# An antibody Fv against a VapC family toxin, edit by edit

The target is the VapC family toxin of a type II toxin-antitoxin system from Nevskiaceae.

Target sequence: MSVRYLLDTHVAVWAAVGDPRLKKGTRKRLLDPANTLFLSAVSLQEIAIKFAQPNRGDPLPFSATEALRIFTEMGCAFVDIRPVHAAGVEDLPALHADPFDRLLLAQARCEGLTLLTADTKLLAYGHGVIAA

Starting Fv, heavy and light chains: VH: EVKLHQSGAELVNPGASVKISCKAPGYPFDKIIIEWVKQRPGHGLEWIGEILPLLGKTNYNEKFKDKATFTADTSSNTAYMQLSSLTSDDSAVYYCAKYKLGYWGQGTTVTVSS VL: DIELTQSPSSMYASLGERVTITCKASQDVGKELNWFQQKPGKSPKTLIYHTDYLIDGVPSRFSGSGSGQDYSLIISSLEFEDMGIYYCLQSSKRPYTFGGGTKLELK

This is the structural model for those sequences.
């Protein structure tokens, strides 16, 4: 059975650069041709914001424009931000996740995607969220 | 264990150039960034720099900017480091590695003859 | 460039002993501190990434901790296979830089 994964921003960046924090099992799932990988436009925005913050101790290795090229070359499908995704954030329980992560989760639920994340706060939502 | 595979040992003359290859199987996710490291006995480890092949982007340690040149062939999943104007100080083991040295190649020994 | 100072430069330890190796950075590295092991004649093997992230396949007796400028690698119960040289690496700012190494030998 194929799985349609929505990657959280960190998982997507880790996959792209080969970051060791991406576990071997997760990497195997991402490389399995039966699975389809999705990246949200929200993640590109998050990358743009974080890349512009030069005093971080872990600067991103590429800009959002560069990330778009990388993820396109890697064969990821993109998910646009739609009004129903943004509105759907209000239906999420008040667990302490950042606004980007909450929108990703809302998108995943609206689009029938499985959110793949290393964020334990997102895992607490349960349905449709799998540990990376 | 390590998915990076480097070219074999090199014995070269002073003043010559050498080109070391590093193959990163597992496309599409395995070759976005390749790091290069030098190790000499008694001198520890030194980061030479990195290449992002899909972007054509390189970052060099200033110490090595006139010594090393990075290239890549994305169709063959292979990154290259060329070392020029070789001297005895360039005799070392050279490693390629994934981003931030998370996974290492097996190393390539370069010996510059006297 | 960010300078890393490892302590000790060498040490002897007994099987089953708890071993601690430290790495001090010349400035805050924001937890971008990694640890490698290198056995004689072998390529380095990364053990710990981003201060405390254990790489897949590395035994659970290895752990890392720290923040700011001060970081530690801990082996909870030394095994014979743990002999070798341990290095820290900062990946906070380019150029990435390494500690001088800690040689761990059986007592």
């Amino acid at each position: 059975m194929s799985v349609r994964y929505l990657l959280d921003t960190h998982v997507a960046v880790w996959a792209a650069v080969g970051d060791p924090r991406l576990k071997k099992g997760t990497r195997k799932r991402l490389l399995d041709p039966a699975n389809t990988l999705f990246l949200s436009a929200v993640s590109l925005q998050e990358i743009a914001i974080k890349f512009a913050q030069p005093n971080r101790g872990d600067p991103l290795p590429f800009s959002a424009t560069e990330a778009l090229r990388i993820f396109t070359e890697m064969g990821c499908a993109f998910v646009d931000i739609r009004p129903v995704h943004a509105a759907g954030v209000e239906d999420l329980p008040a667990l302490h996740a950042d606004p980007f992560d909450r929108l990703l989760l809302a998108q995943a639920r609206c689009e029938g995607l499985t959110l793949l994340t290393a964020d334990t706060k997102l895992l607490a939502y349960g349905h449709g969220v799998i540990a990376a | 264990e390590v998915k990076l595979h480097q070219s074999g040992a090199e014995l070269v003359n002073p003043g010559a150039s050498v080109k070391i290859s590093c193959k990163a199987p597992g496309y599409p996710f395995d070759k976005i960034i390749i790091e290069w490291v030098k190790q000499r006995p008694g001198h520890g480890l030194e980061w030479i720099g990195e290449i992002l092949p899909l972007l054509g982007k390189t970052n060099y340690n200033e110490k090595f900017k006139d010594k090393a040149t990075f290239t890549a062939d994305t169709s063959s999943n292979t990154a290259y480091m060329q070392l020029s104007s070789l001297t005895s100080d360039d005799s070392a083991v050279y490693y390629c590695a994934k981003y931030k040295l998370g996974y290492w190649g097996q190393g390539t020994t370069v010996t510059v003859s006297s | 460039d960010i300078e890393l100072t490892q302590s000790p430069s060498s040490m002897y330890a007994s099987l089953g002993e708890r071993v601690t190796i430290t790495c001090k950075a010349s400035q805050d590295v924001g937890k971008e501190l990694n640890w490698f092991q290198q056995k004689p004649g072998k390529s380095p093997k990364t053990l710990i990434y981003h201060t405390d992230y254990l790489i897949d396949g590395v035994p659970s007796r290895f752990s890392g901790s720290g923040s700011g400028q001060d970081y530690s690698l801990i082996i909870s119960s030394l095994e014979f296979e743990d002999m070798g040289i341990y290095y820290c690496l900062q990946s906070s700012k380019r150029p990435y830089t390494f500690g001088g190494g800690t040689k761990l030998e059986l007592k």

Nothing here is measured at the bench: the structures are computed, and each effect is called from a prediction model's own confidence in the interface.

## Heavy K57R + G102Y, light S92L

In the starting Fv, heavy K57 (CDR-H2, counting straight along the chain) forms a salt bridge with target E66. Heavy G102 (CDR-H3) only grazes target P20, and light S92 (CDR-L3) hydrogen-bonds through its side chain to the backbone of target G57. This mutant replaces all three. Of the two, the better predicted binder is the incumbent, by a wide margin. The model finds no placement of the mutant it trusts, so there are no new contacts to read. K57R keeps its positive charge, and nothing shows which replacement is at fault.

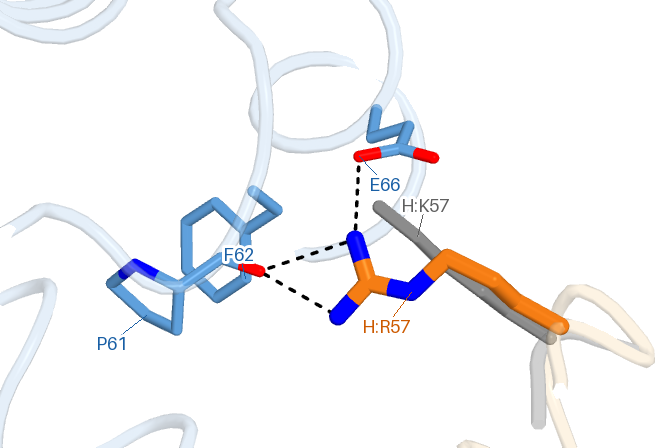
Close-up of heavy K57R, with the old side chain in gray, the new one in orange and target residues P61, F62 and E66 in blue. In every panel, a dashed line is a polar contact in that particular model; only those that persist from model to model count as bonds in the text.

## Heavy I32L + K57R, light Y53K

Heavy I32 (CDR-H1) rests against target A16, heavy K57 pairs with target E66, and light Y53 (CDR-L2) lies against target R21. Here's my read on this mutant: probably a large loss in predicted affinity. Again the model settles on no reliable pose, so the contacts can't explain the drop. One plausible contributor is Y53K, which sets a positive lysine where an aromatic ring had covered a positive arginine, but the three replacements aren't separated.

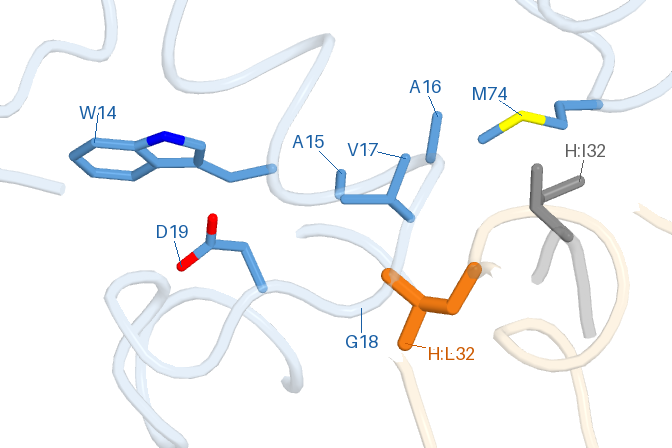
Close-up of heavy I32L, the mutant laid onto the earlier design's pose, with target residues including A15, A16, V17 and M74.

## Heavy D30N + K57R

Heavy D30 (CDR-H1) forms a salt bridge with target R27, and heavy K57 forms one with target E66. If the incumbent takes on both replacements, it is predicted to bind the target less strongly. R57 keeps the salt bridge to E66 and adds a side-chain hydrogen bond to the backbone of P61, while N30 finds no lasting partner. Heavy I33 also lets go of P61, and light S92 loses its bond to G57. The likely reason is charge: neutral asparagine can't form a salt bridge with R27. Still, the two replacements came together.

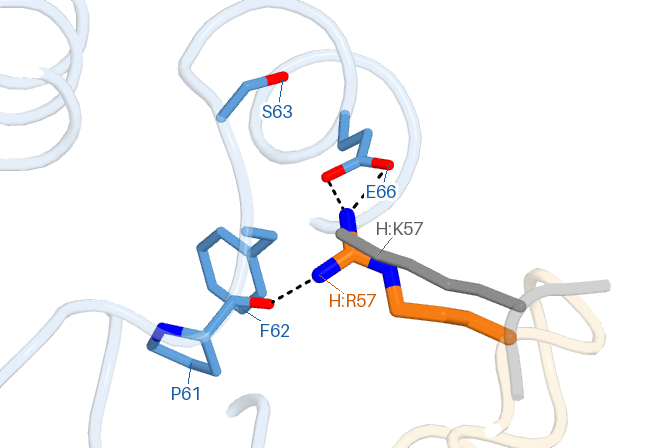
Close-up of heavy K57R, with target residues P61, F62, S63 and E66.

## Heavy I32L + G102Y, light G30Y

The incumbent is still the starting Fv. Its heavy I32 touches target A16, heavy G102 only brushes target P20, and light G30 (CDR-L1) has no steady contact. Adding these three replacements should make binding tighter, the model predicts. L32 now reaches both A16 and V17, heavy Y102 covers D19 and P20, and light Y30 lies over R56 and G57. Probably the two tyrosines help by supplying aromatic surface where glycine had no side chain, though the share of each is unknown. All three are carried forward.

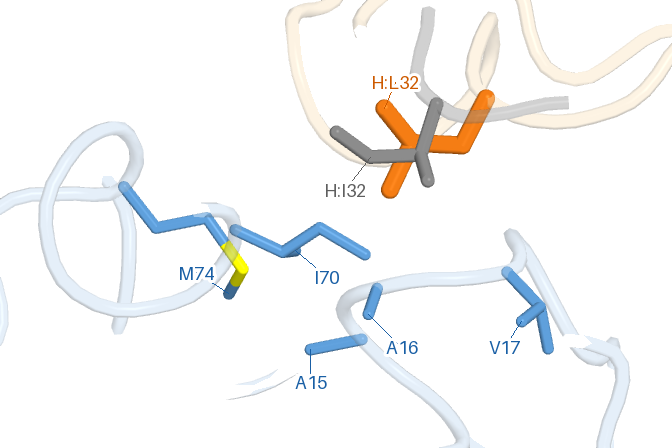
Close-up of heavy I32L, with target residues A15, A16, V17, I70 and M74.

## Heavy K31T, light K31D

Heavy K31 (CDR-H1) and light K31 (CDR-L1) both lack a steady target contact. The Fv with both replacements should, by prediction, bind the target more avidly than the incumbent. T31 and D31 touch nothing either. The changes appear elsewhere: heavy Y102 gains a side-chain hydrogen bond to the backbone of G18, light Y53 gains one to the backbone of P20 and lies against that proline, and heavy K100 no longer sits near the like-charged R21. The contacts don't show how the replaced residues bring this about. Both replacements stay.

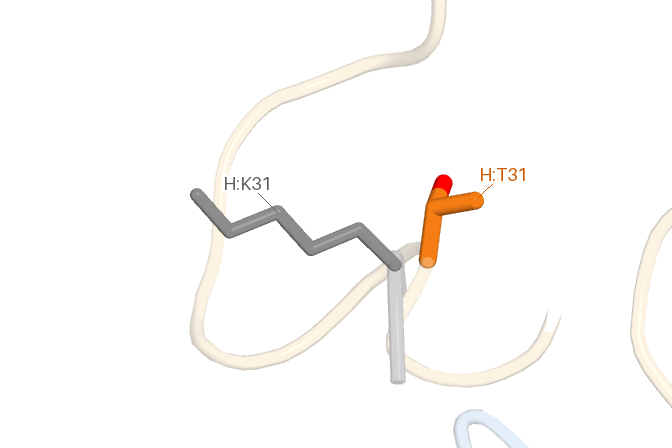
Close-up of heavy K31T, where no target residue is close enough to be drawn.

## Heavy P53M + K57R, light S92L

Heavy P53 (CDR-H2) has no steady contact. Heavy K57 holds target E66 by salt bridge and packing, and hydrogen-bonds to the backbone of P61. Light S92 shares a backbone-to-backbone hydrogen bond with target D58. Of the two, the better predicted binder is the mutant. R57 keeps both polar contacts, M53 still touches nothing, and L92 now covers P59. Elsewhere, heavy F29 gains A16, heavy L52 gains I70 and heavy Y102 gains G18, while heavy I33 loses P61 and light E32 loses its packing against D58. A greasy leucine suits a proline, which may be part of the gain, but the credit can't be divided. All three join the incumbent.

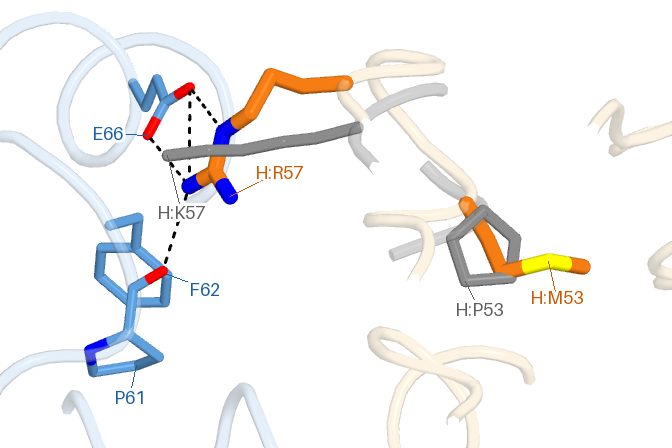
Close-up of heavy K57R and P53M, with target residues P61, F62 and E66.

## Light E32A

Light E32 (CDR-L1) hydrogen-bonds through its side chain to the backbone of target D58 and lies against P59, even though its charge sits close to the like charge of D58. Here's my read on E32A: probably a loss in predicted affinity. A32 makes only marginal contact with G57. Light H50 picks up a hydrogen bond to the backbone of G57 but leaves R21, and heavy Y102 trades its bond to G18 for contact with D19. The likely reason is that alanine is too small and nonpolar to replace what glutamate does here, and that this outweighs any relief from charge repulsion.

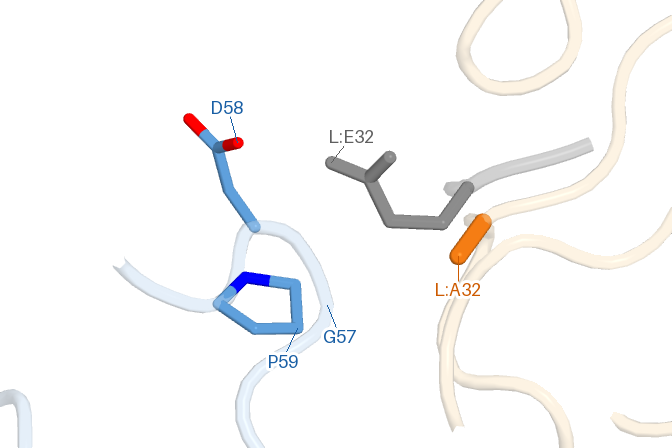
Close-up of light E32A, with target residues G57, D58 and P59.

## Light Y49W

Light Y49, a framework residue, hydrogen-bonds to target D19 and covers D19, P20 and R21. If the incumbent is edited by Y49W, it is predicted to bind the target less strongly. W49 keeps every one of those contacts, so the local picture doesn't explain the loss. Farther away, heavy D30 loses its salt bridge with R27, heavy L32 leaves A16 and heavy Y27 leaves L31, while heavy P28, F29 and T31 gain contacts. Perhaps the bulkier tryptophan shifts the Fv slightly, at the cost of that salt bridge.

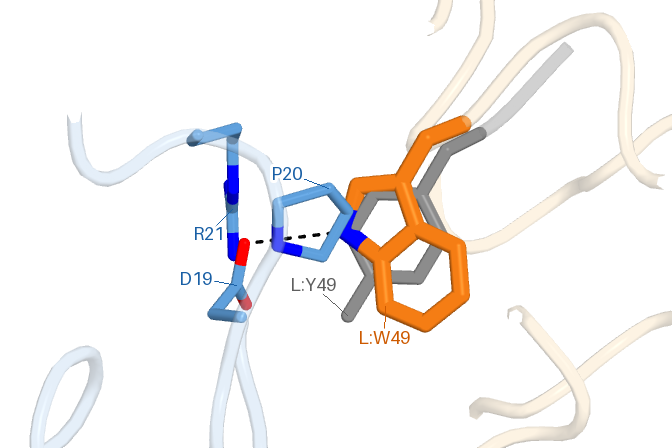
Close-up of light Y49W, with target residues D19, P20 and R21.

## Heavy Y27F

Heavy Y27 (CDR-H1) lies against target L31. Adding Y27F should make binding no different, as far as the model can tell. F27 has no steady target contact, so the touch on L31 appears to contribute little. The incumbent keeps Y27.

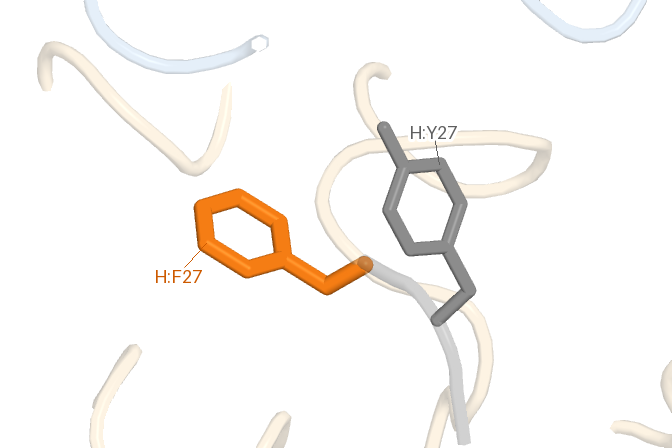
Close-up of heavy Y27F, the old binder laid onto the new pose, where no target residue is close enough to be drawn.

## Heavy F29L, light L92I

Heavy F29 (CDR-H1) covers target A16, E73 and M74, and light L92 covers target P59. The Fv with both replacements should, by prediction, bind the target less avidly than the incumbent. I92 still covers P59, but L29 reaches only M74. Suspicion falls on F29L, since leucine is smaller than phenylalanine and has no ring, though this mutant doesn't isolate it.

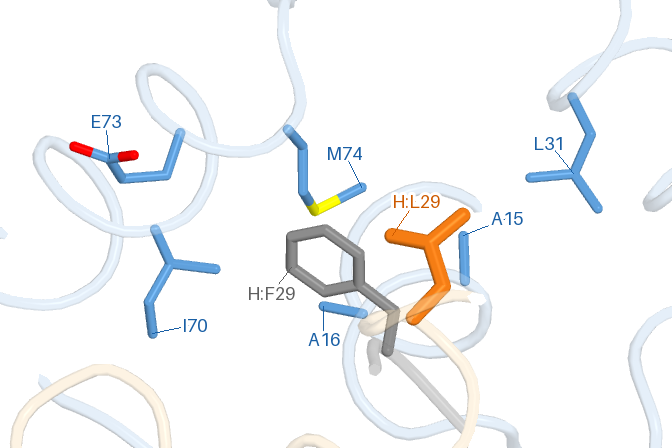
Close-up of heavy F29L, with target residues including A16, I70, E73 and M74.

## Heavy R57K

Heavy R57 forms a salt bridge with target E66 and hydrogen-bonds to the backbone of P61. Of the two, the better predicted binder is neither. K57 keeps the salt bridge and lies along E66, but gives up P61. The positive charge is probably what counts here, and either side chain supplies it. The incumbent keeps R57.

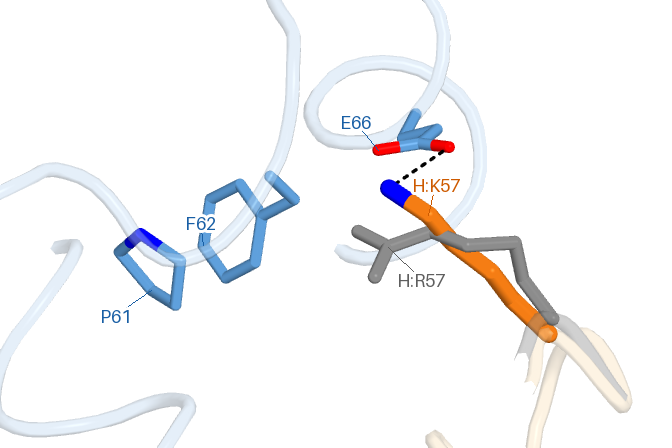
Close-up of heavy R57K, with target residues P61, F62 and E66.

## Heavy L55N

Heavy L55 (CDR-H2) covers target E66, R69 and I70. Here's my read on L55N: probably a loss in predicted affinity. N55 hydrogen-bonds to E66 but no longer covers the other two. Around it, heavy L52 exchanges I70 for E66, heavy F29 leaves A16 and the D30 to R27 salt bridge disappears, while heavy L54 gains R69 and heavy R57 packs against E66. The likely reason is polarity: asparagine is a poor match for greasy I70, and one hydrogen bond doesn't make up for it.

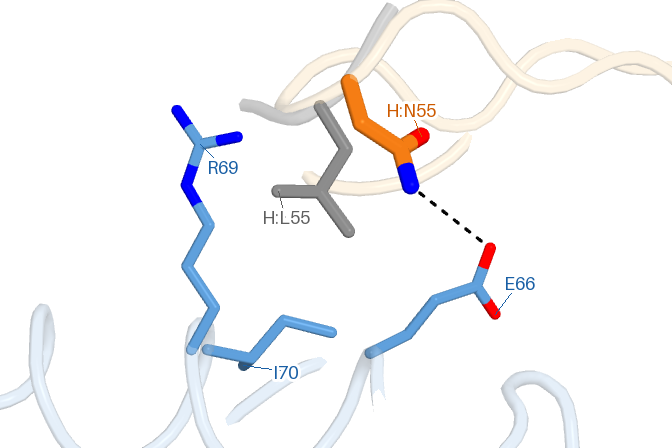
Close-up of heavy L55N, with target residues E66, R69 and I70.

## Heavy L32F + L52D, light H50Q

Heavy L32 touches target A16 and I70, heavy L52 (CDR-H2) sits on F62 and I70, and light H50 (CDR-L2) rests on R21. If the incumbent takes on all three replacements, it is predicted to bind the target far less strongly. F32 keeps both its contacts, and Q50 hydrogen-bonds to R21 and D58, but D52 has almost no contact left with I70. Heavy Y102 also loses G18, and heavy F29 loses A16. A negative charge facing F62 and I70 is the likeliest culprit, though L52D was not tried alone.

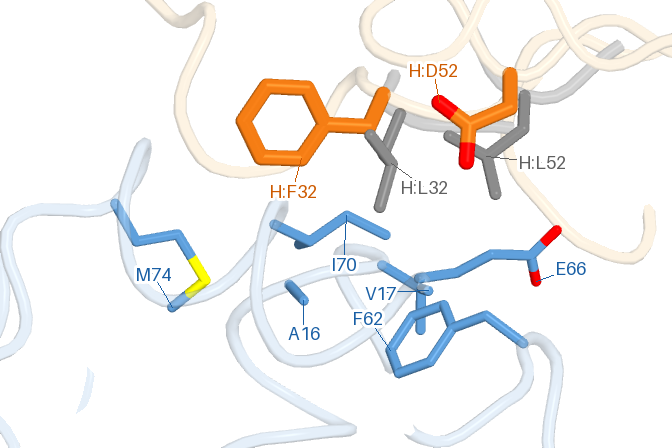
Close-up of heavy L32F and L52D, with target residues including A16, F62, E66 and I70.

## Heavy F29Y + L52W

Heavy F29 covers target A16, E73 and M74, and heavy L52 covers F62 and I70. Adding both replacements should make binding much weaker, by prediction. Y29 reaches L30, L31, L37 and M74, with a side-chain hydrogen bond to the backbone of L30, and W52 touches V17, P61 and F62. Heavy T31 gains hydrogen bonds to A16, but heavy L32 loses both A16 and I70. New contacts this plentiful don't account for so large a drop. Perhaps the much larger tryptophan disturbs its neighbors, but the pair isn't separated.

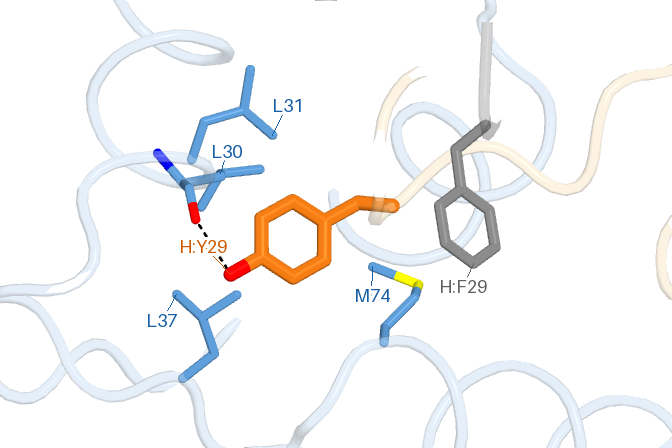
Close-up of heavy F29Y, the old binder laid onto the new pose, with target residues L30, L31, L37 and M74.

## Heavy P28I

Heavy P28 (CDR-H1) has no steady target contact. The Fv with P28I should, by prediction, bind the target more avidly than the incumbent. I28 touches nothing either, and heavy L32 loses A16 while heavy Y102 loses its packing against G18. The contacts don't explain this gain. P28I is carried forward.

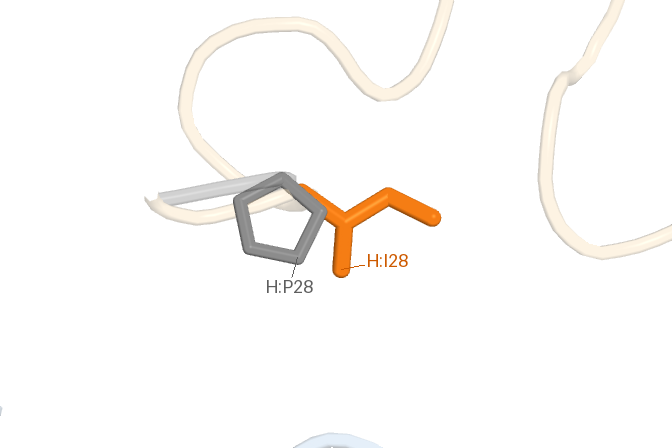
Close-up of heavy P28I, where no target residue is close enough to be drawn.

## Heavy Y102R, light Y30L + Y53E

Heavy Y102 hydrogen-bonds to the backbone of target G18 and lies on P20. Light Y30 covers N55, R56 and G57. Light Y53 hydrogen-bonds to the backbone of P20 and covers P20 and R21. Of the two, the better predicted binder is the incumbent. L30 keeps all its contacts, but R102 loses G18 and sits close to like-charged R21, and E53 has no steady contact. Light Y49 also lets go of D19, and light H50 of R21. The lost tyrosine contacts at 102 and 53 probably matter most, though their shares are unknown.

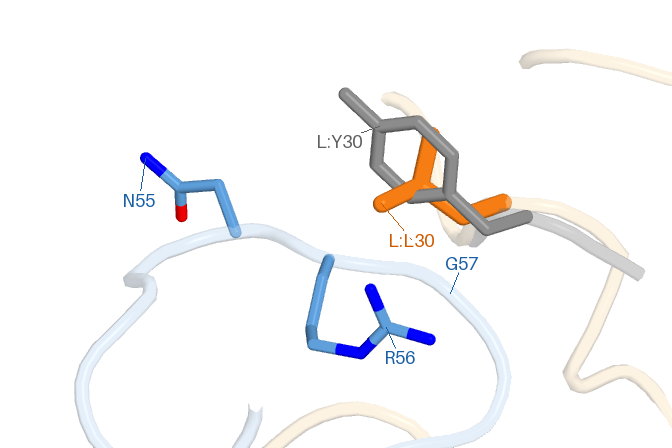
Close-up of light Y30L, with target residues N55, R56 and G57.

## Heavy Y27S + Y102L, light E32R

Heavy Y27 touches target L31, heavy Y102 bonds to the backbone of G18 and lies on P20, and light E32 lies against P59 near like-charged D58. Here's my read on this mutant: probably a loss in predicted affinity. R32 does form a salt bridge with D58 and a hydrogen bond to the backbone of G57. S27 touches nothing, however, and L102 keeps P20 but not G18. Heavy F29 also loses a backbone-to-backbone hydrogen bond with G18. Leucine has no polar group to replace the tyrosine's bond, which may contribute, but nothing here isolates it.

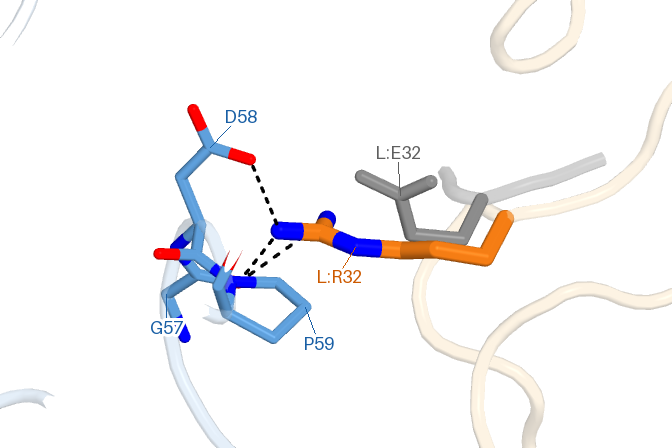
Close-up of light E32R, with target residues G57, D58 and P59.

## The final Fv

The best design overall is the P28I mutant. Relative to the starting Fv it carries heavy P28I, K31T, I32L, P53M, K57R and G102Y, and light G30Y, K31D and S92L. It is predicted to bind far better than the start.

Final Fv, heavy and light chains: VH: EVKLHQSGAELVNPGASVKISCKAPGYIFDTLIIEWVKQRPGHGLEWIGEILMLLGRTNYNEKFKDKATFTADTSSNTAYMQLSSLTSDDSAVYYCAKYKLYYWGQGTTVTVSS VL: DIELTQSPSSMYASLGERVTITCKASQDVYDELNWFQQKPGKSPKTLIYHTDYLIDGVPSRFSGSGSGQDYSLIISSLEFEDMGIYYCLQSLKRPYTFGGGTKLELK

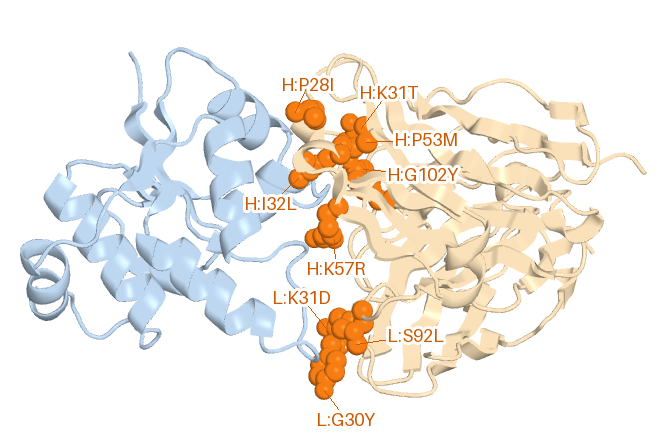
The whole final complex, with the target in pale blue, the binder in pale orange and the side chains that differ from the start as orange spheres.

## What this target wants from a binder

The predictions favor a greasy heavy-chain surface against the target's helices. Heavy L55 should stay hydrophobic over I70, as L55N shows on its own. Heavy L52, facing F62 and I70, seems to want a mid-sized hydrophobic residue: aspartate and tryptophan both appear in badly weakened mutants, though never alone. Heavy F29 looks best left as phenylalanine, with the same caveat.

Charge matters at the edges. Heavy 57 wants a positive side chain for E66, and lysine serves about as well as arginine. Heavy D30 probably earns its place through R27.

Around the loop at G18 to R21, the predictions favor tyrosines: heavy Y102, light Y49 and light Y53. Extra positive charge near R21 is best avoided. Against the loop at G57 to P59, light E32 is worth keeping despite its neighbor D58, and light L92 suits P59. Light Y30 covers the same stretch, though leucine makes the same contacts there.

Two cautions remain. Heavy K57R, I32L and G102Y and light S92L each appear in both a failing and an improving combination, so a poor result for a group doesn't condemn its members. And heavy P28I improves the prediction without touching the target, so contacts alone don't tell the whole story.